# Designing an antibody Fv against a 4-fold beta flower protein

The target is a 4-fold beta flower domain-containing protein from Chloroflexota.

Target sequence: MRGVYDRKGEQFAYLQGDKLFTIEGEPTGYLRGEYIVDLQDNRVWRLVGDGLHSLDGSETIGYIGPETQLDYDY

Starting Fv, numbered sequentially along each chain: VH: QVQLQESGPGLVKPSETLSLTCAVSGYSDLDKYSKGWIRQPPGKGLEWIGSIFYKGNTLYNPSLKSRVTISVDTSKNQFSLKLSSVTAADTAVYYCAGSEGDIYEFENWGQGTLVTVSS VL: QSVLTQPPSVSAAPGQKVTISCSGSSSNTPFDDVSWYQQLPGTAPKLLIYDNNKRPSGIPDRFSGSKSGTSATLGITGLQTGDEADYYCGTADNYFNAVFGGGTKLEIK

Every structure and binding outcome here is a computed prediction, not a measurement.

## Trial 1: VH Y54F

VH Y54F, when placed in the starting design, is predicted to leave binding about where it was. In CDR-H2, Tyr54 only grazes target Gly9, while Phe54 rests against target Glu10. The hydroxyl appears dispensable, and the starting design remains the current lead.

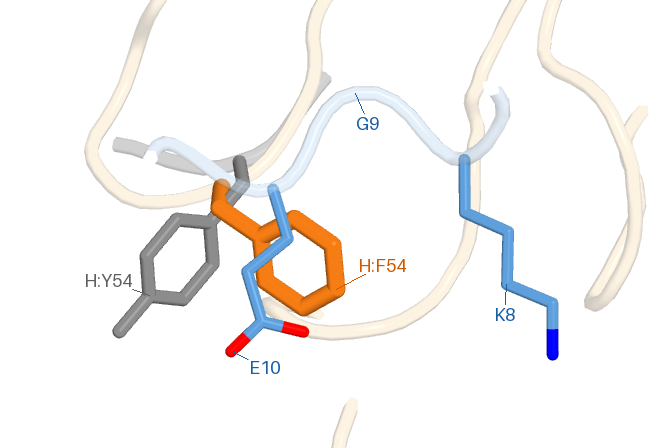
VH Y54F near target Lys8, Gly9 and Glu10, with the old side chain gray, the new one orange and target residues blue. The close-ups each come from a single predicted structure, whose polar contacts are dashed; some don't hold up in repeat predictions, and the text doesn't count them.

## Trial 2: VL F96K

Were the binder to take on VL F96K, the predicted result would be weaker binding. Phe96, in CDR-L3, lies against target Arg7, Thr60, Gly62 and Tyr63; with lysine, the complex cannot be modelled reliably. A positive charge plausibly fits poorly between an aromatic ring and an arginine. Phe96 stays.

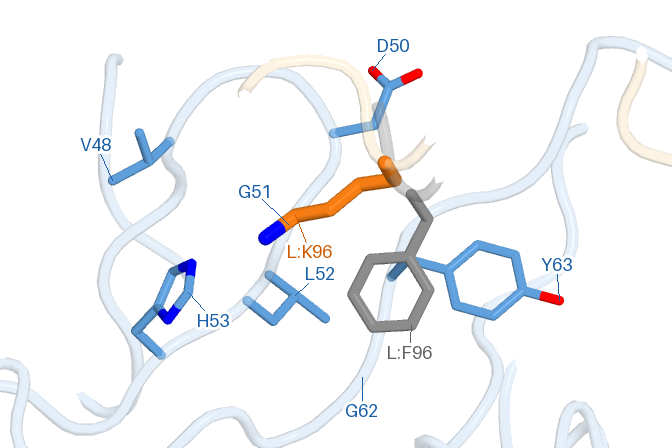
VL F96K laid onto the earlier design's pose, near target Gly51, His53, Gly62 and Tyr63.

## Trial 3: VL F96L

Relative to the current lead, VL F96L strengthens the predicted association. Leucine keeps the contacts with target Thr60, Gly62 and Tyr63 but leaves Arg7. VL Asp32 gives up its hydrogen bond to target His53 and gains a salt bridge to Arg7 and a hydrogen bond to the Thr60 backbone. The smaller hydrophobic side chain may let its neighbors settle better. F96L is carried forward.

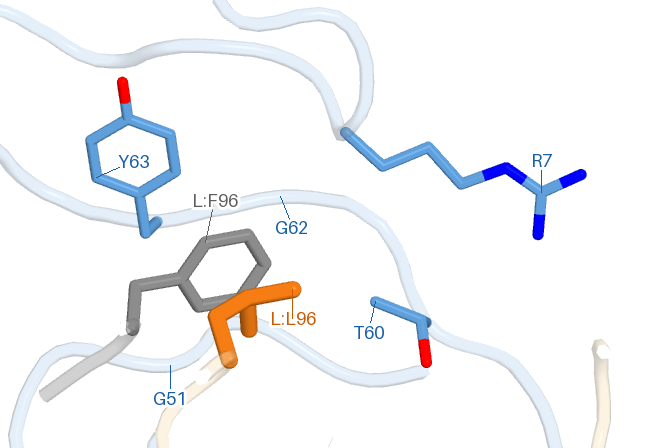
VL F96L among target Arg7, Gly51, Thr60, Gly62 and Tyr63.

## Trial 4: VH Y104G and VL N94K

Together, VH Y104G and VL N94K shift predicted binding sharply for the worse. Beforehand, Tyr104 in CDR-H3 brushes target Arg7, and Asn94 in CDR-L3 touches target Val48 and makes a backbone hydrogen bond with His53. The variant has no dependable pose. A floppier CDR-H3 or a charge beside valine could be responsible, and both mutations are dropped.

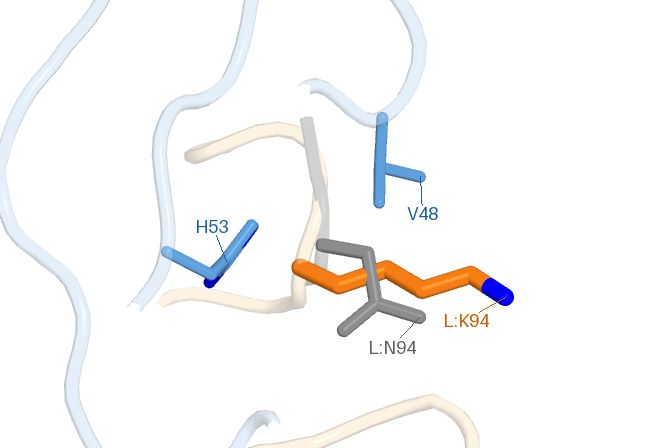
VL N94K beside target Val48 and His53.

## Trial 5: VH K55N and VL N94Y

Were the binder to take on VH K55N and VL N94Y, predicted binding would improve greatly. In CDR-H2, Lys55 hydrogen-bonds to target Gln11, whereas Asn55 nestles against target Tyr5 and Tyr63 and hydrogen-bonds to the latter. Tyr94 preserves the Val48 contact and the backbone bond with His53, adds packing against target His53 and Gly57, and hydrogen-bonds to the Gly57 backbone.

A broad ring with a polar tip seems well suited to this patch, but both positions gain contacts, so neither earns sole credit. The pair enters the current lead.

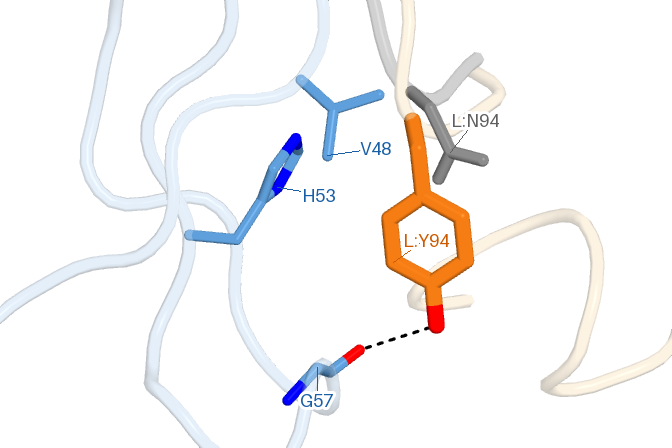
VL N94Y beside target Val48, His53 and Gly57.

## Trial 6: VH Y54F

Relative to the current lead, VH Y54F hardly alters the predicted association. Both rings now lie against target Lys8 and Gly9, again suggesting that the hydroxyl adds little. The mutation is not kept.

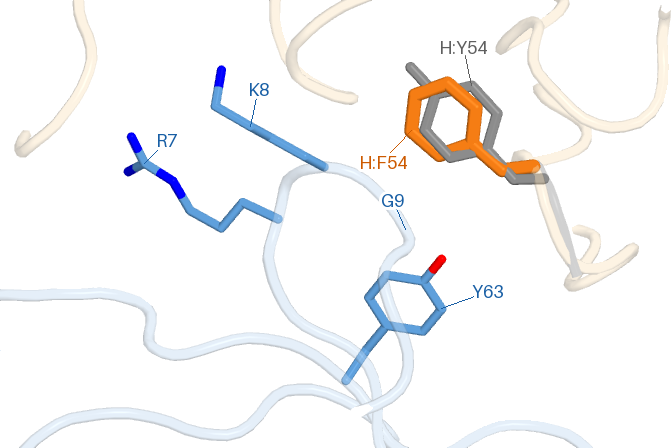
VH Y54F near target Arg7, Lys8, Gly9 and Tyr63.

## Trial 7: VL D33R

VL D33R, when placed in the current lead, leaves predicted binding roughly unchanged. Asp33, in CDR-L1, forms a salt bridge with target Arg7. Arginine still touches Arg7 but brings a like charge close, and VH Asn55 loses hold of target Tyr63. Guanidinium groups can stack despite their charge, which may explain the tolerance. Asp33 remains.

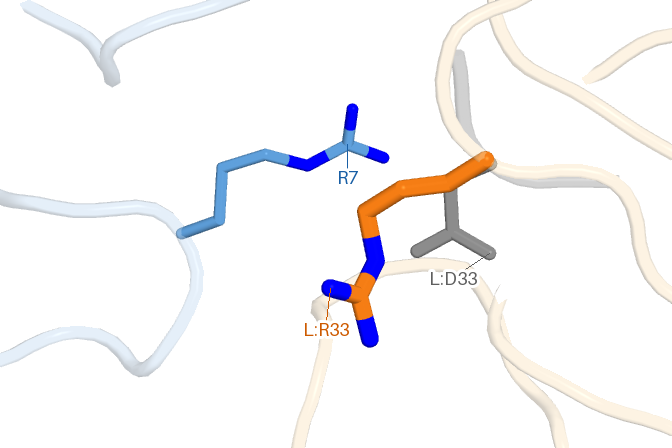
VL D33R next to target Arg7.

## Trial 8: VH F53I and VL Y95N

Were the binder to take on VH F53I and VL Y95N, the expected result would be a large loss of binding. Ile53, in CDR-H2, still meets target Tyr63, but Asn95, in CDR-L3, scarcely reaches the target Val48 and Gly49 that tyrosine covers. VH Asn55 also parts from Tyr63. Lost aromatic surface is a likely cause, though either position could contribute. Neither mutation is kept.

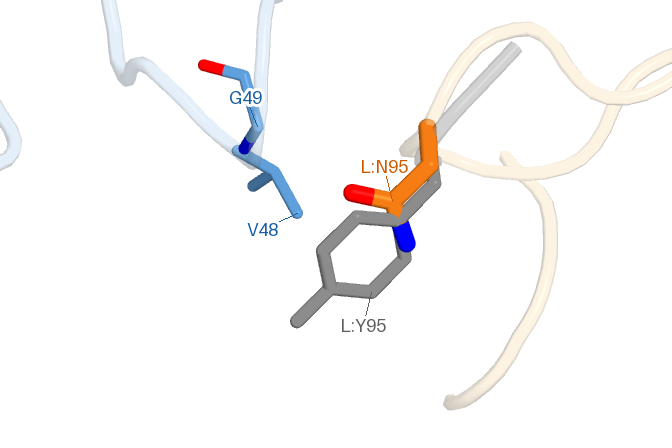
VL Y95N beside target Val48 and Gly49.

## Trial 9: VL D33E

Relative to the current lead, VL D33E makes little difference to the predicted association. Glutamate touches target Arg7 without forming aspartate's salt bridge, further evidence that this ion pair is optional. The lead is unchanged.

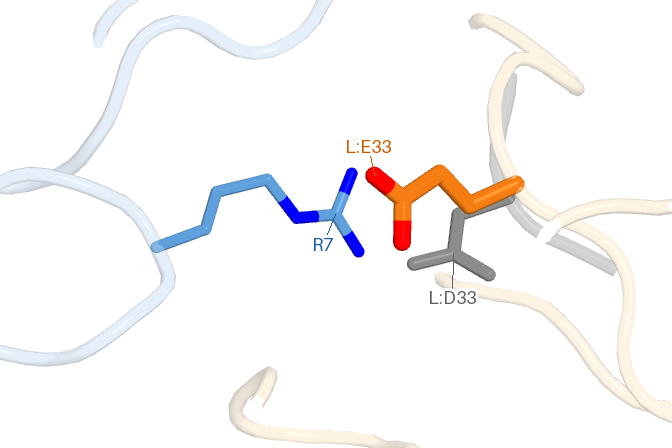
VL D33E next to target Arg7.

## Trial 10: VL P30V

VL P30V, when placed in the current lead, shifts predicted binding steeply downward. Both residues touch target Ser58 and Glu59, so the local contacts do not explain the drop. Farther away, VH Asn57 loses a hydrogen bond to the target Ile64 backbone. Proline restricts the backbone and may hold CDR-L1 in a useful shape. Pro30 stays.

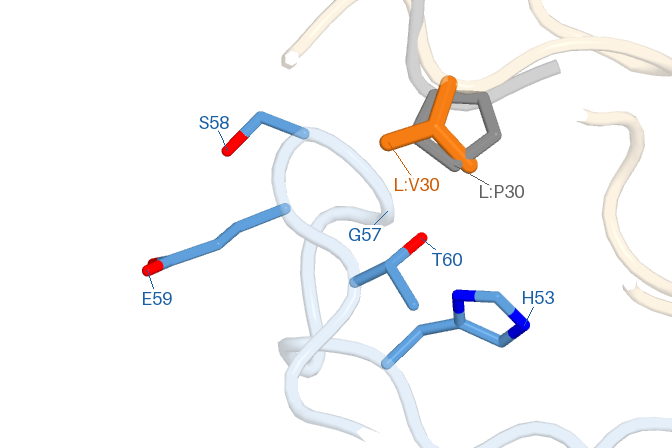
VL P30V near target Gly57, Ser58, Glu59 and Thr60.

## Trial 11: VH N55D and VL L96P

Were the binder to take on VH N55D and VL L96P, predicted binding would fall substantially. Asp55 hydrogen-bonds to target Tyr5 but abandons Tyr63, while Pro96 keeps Tyr63 and loses target Gly51. Aspartate lacks asparagine's donor group, and proline may distort CDR-L3. The effects cannot be separated, and both mutations are discarded.

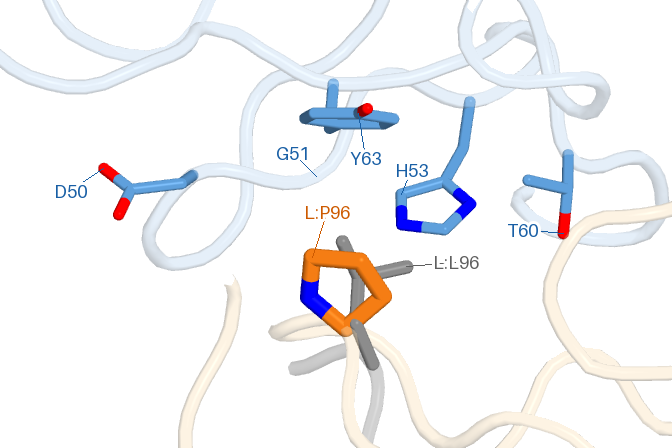
VL L96P near target Asp50, Gly51, His53 and Tyr63.

## Trial 12: VL Y94E

Relative to the current lead, VL Y94E greatly weakens the predicted association. Glutamate retains target Val48 and the backbone bond with His53, but loses the packing against His53 and all contact with Gly57. VL Pro30 also slips off target Ser58 and Glu59. This single mutation argues that the tyrosine side chain matters, beyond what its backbone supplies. Tyr94 stays.

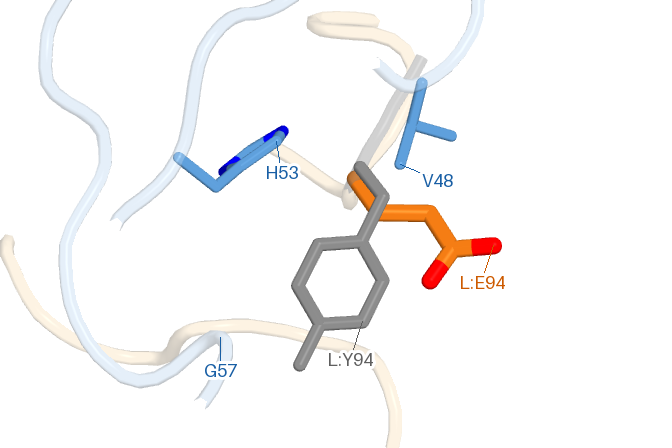
VL Y94E beside target Val48, His53 and Gly57.

## Trial 13: VL P30A and VL D33N

Introduced together, VL P30A and D33N shift predicted binding unfavorably. Ala30 still meets target Ser58 and Glu59, while Asn33 loses the salt bridge and only skims target Arg7. Earlier trials make the missing proline a reasonable suspect, although reduced contact with Arg7 could also count. The pair is set aside.

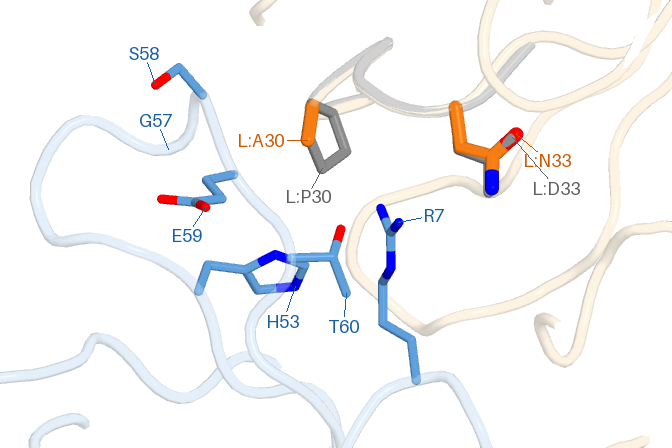
VL P30A and D33N near target Arg7, Ser58, Glu59 and Thr60.

## Trial 14: VL D32S and VL Y94K

Were the binder to take on VL D32S and Y94K, the predicted loss of binding would be severe. The mutations remove the CDR-L1 carboxylate paired with target Arg7 and the ring spanning target Val48, His53 and Gly57, and no trustworthy pose emerges. Lys94 also appears in trial 4, but neither trial isolates it. The current lead stands.

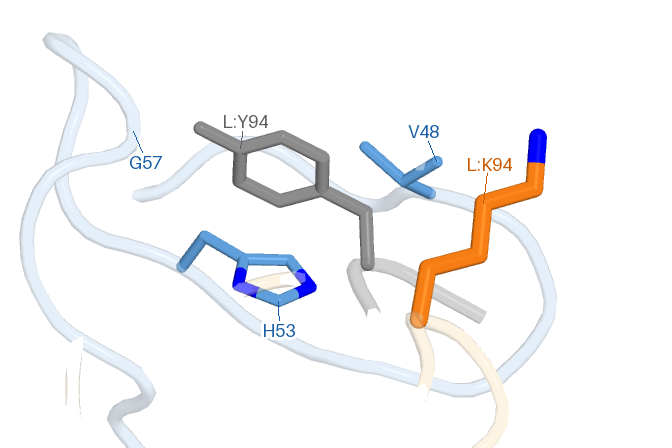
VL Y94K beside target Val48, His53 and Gly57.

## Trial 15: VH Y54F and VL D33R

Relative to the current lead, VH Y54F with VL D33R strengthens the predicted association. Phe54 keeps tyrosine's contacts with target Lys8 and Gly9, and Arg33 lies against target Arg7 without the former salt bridge. VH Ile103 gains packing against Arg7, while VH Asn57 loses its bond to the target Ile64 backbone.

Each mutation alone is about neutral in this same lead, so the benefit seems to need both. Closer packing around Arg7 may contribute, but the contacts offer no full explanation. Both are carried forward.

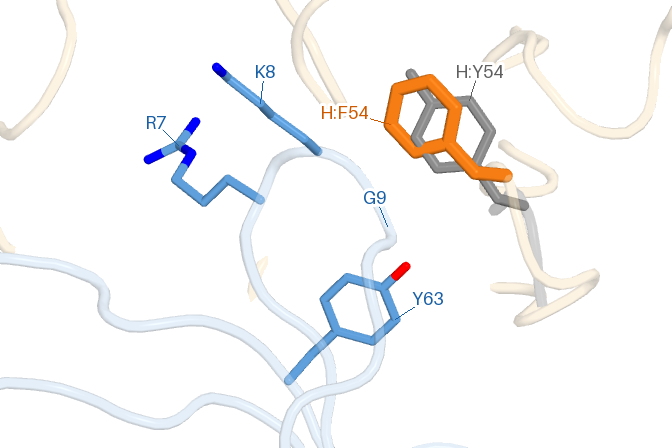
VH Y54F near target Arg7, Lys8, Gly9 and Tyr63.

## Trial 16: VH F54W and VL L96G

VH F54W and VL L96G, when placed in the current lead, lower predicted binding markedly. Trp54 leaves target Lys8 and Gly9 and only brushes Tyr5. Gly96 loses target Tyr63 and hardly reaches Gly51, and VH Asn55 detaches from both target tyrosines. One replacement may be too bulky and the other too small. Neither is adopted.

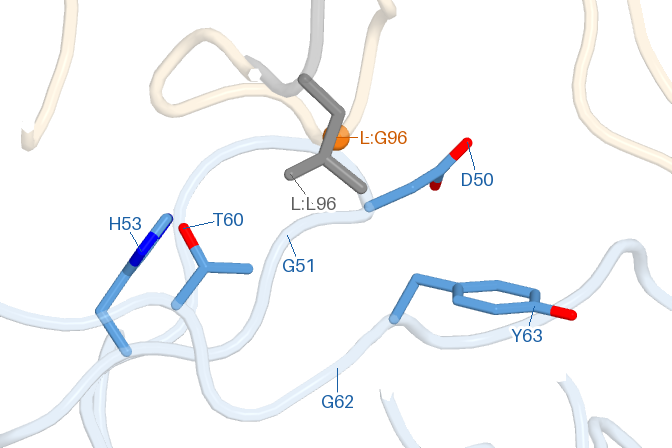
VL L96G near target Gly51, Thr60, Gly62 and Tyr63.

## Trial 17: VH F54L and VH I103K

Were the binder to take on VH F54L and I103K, predicted binding would be far weaker. In the lead, Phe54 covers target Lys8 and Gly9, while Ile103 in CDR-H3 rests against target Arg7 and shares a backbone-to-backbone hydrogen bond with it. The variant cannot be placed with confidence. Lysine may be repelled by this basic loop, or the ring may be missed. Both mutations are dropped.

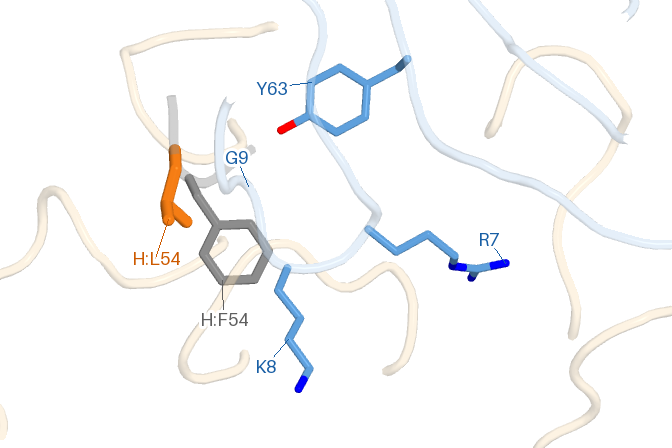
VH F54L laid onto the earlier design's pose, near target Arg7, Lys8, Gly9 and Tyr63.

## Trial 18: VL D32T and VL L96F

Relative to the current lead, VL D32T with L96F weakens the predicted association considerably. Thr32 hydrogen-bonds to target Arg7 and Thr60, but aspartate's bond to the Thr60 backbone is gone. Phe96 trades target Gly51 for Arg7 and Thr60, while VH Phe54 loses target Lys8 and Gly9. The larger ring may displace the binder, consistent with trial 3, though Thr32 could share the blame. Neither is kept.

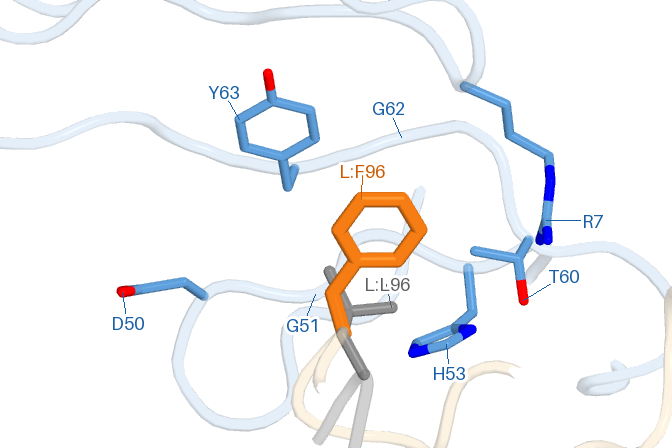
VL L96F among target Arg7, Gly51, Thr60 and Tyr63.

## What the target wants from a binder

The best design comes from trial 15 and carries VH Y54F and K55N with VL D33R, N94Y and F96L. Its interface is modelled with confidence, and its predicted binding is far better than the starting design's.

Final sequence: VH: QVQLQESGPGLVKPSETLSLTCAVSGYSDLDKYSKGWIRQPPGKGLEWIGSIFFNGNTLYNPSLKSRVTISVDTSKNQFSLKLSSVTAADTAVYYCAGSEGDIYEFENWGQGTLVTVSS VL: QSVLTQPPSVSAAPGQKVTISCSGSSSNTPFDRVSWYQQLPGTAPKLLIYDNNKRPSGIPDRFSGSKSGTSATLGITGLQTGDEADYYCGTADYYLNAVFGGGTKLEIK

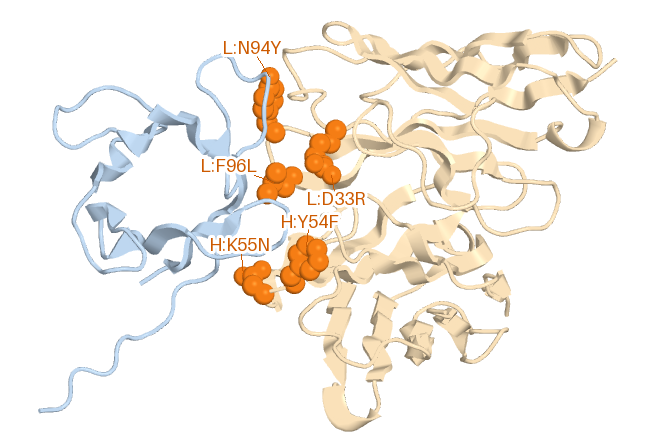
The final complex, with the target pale blue, the binder pale orange and side chains that differ from the start as orange spheres.

The predictions favor aromatic cover of the target surface from Val48 to Gly57. VL Tyr94, with its ring and hydrogen bonds, has the clearest support, and VL Tyr95 covers Val48 and Gly49 beside it. Target Tyr63 is a second hub, met by VH Phe53, the neutral amides of VH Asn55 and Asn57, and a medium-sized hydrophobic residue at VL 96, where leucine does best among those tried.

Along target Arg7 to Gly9, the favored arrangement is a phenyl ring at VH 54, a salt bridge from VH Asp102, and packing plus a backbone bond from VH Ile103. VL 33 tolerates either charge, with arginine helping only alongside VH Phe54. Near target Ser58 to Thr60, the models favor keeping VL Pro30 and, less certainly, Asp32.

The predictions most directly discourage lysine at VL 96, glutamate at VL 94 and valine in place of VL Pro30. Lysine at VL 94 or VH 103, proline or glycine at VL 96, and tryptophan or leucine at VH 54 also look unfavorable, though each is seen only alongside another mutation.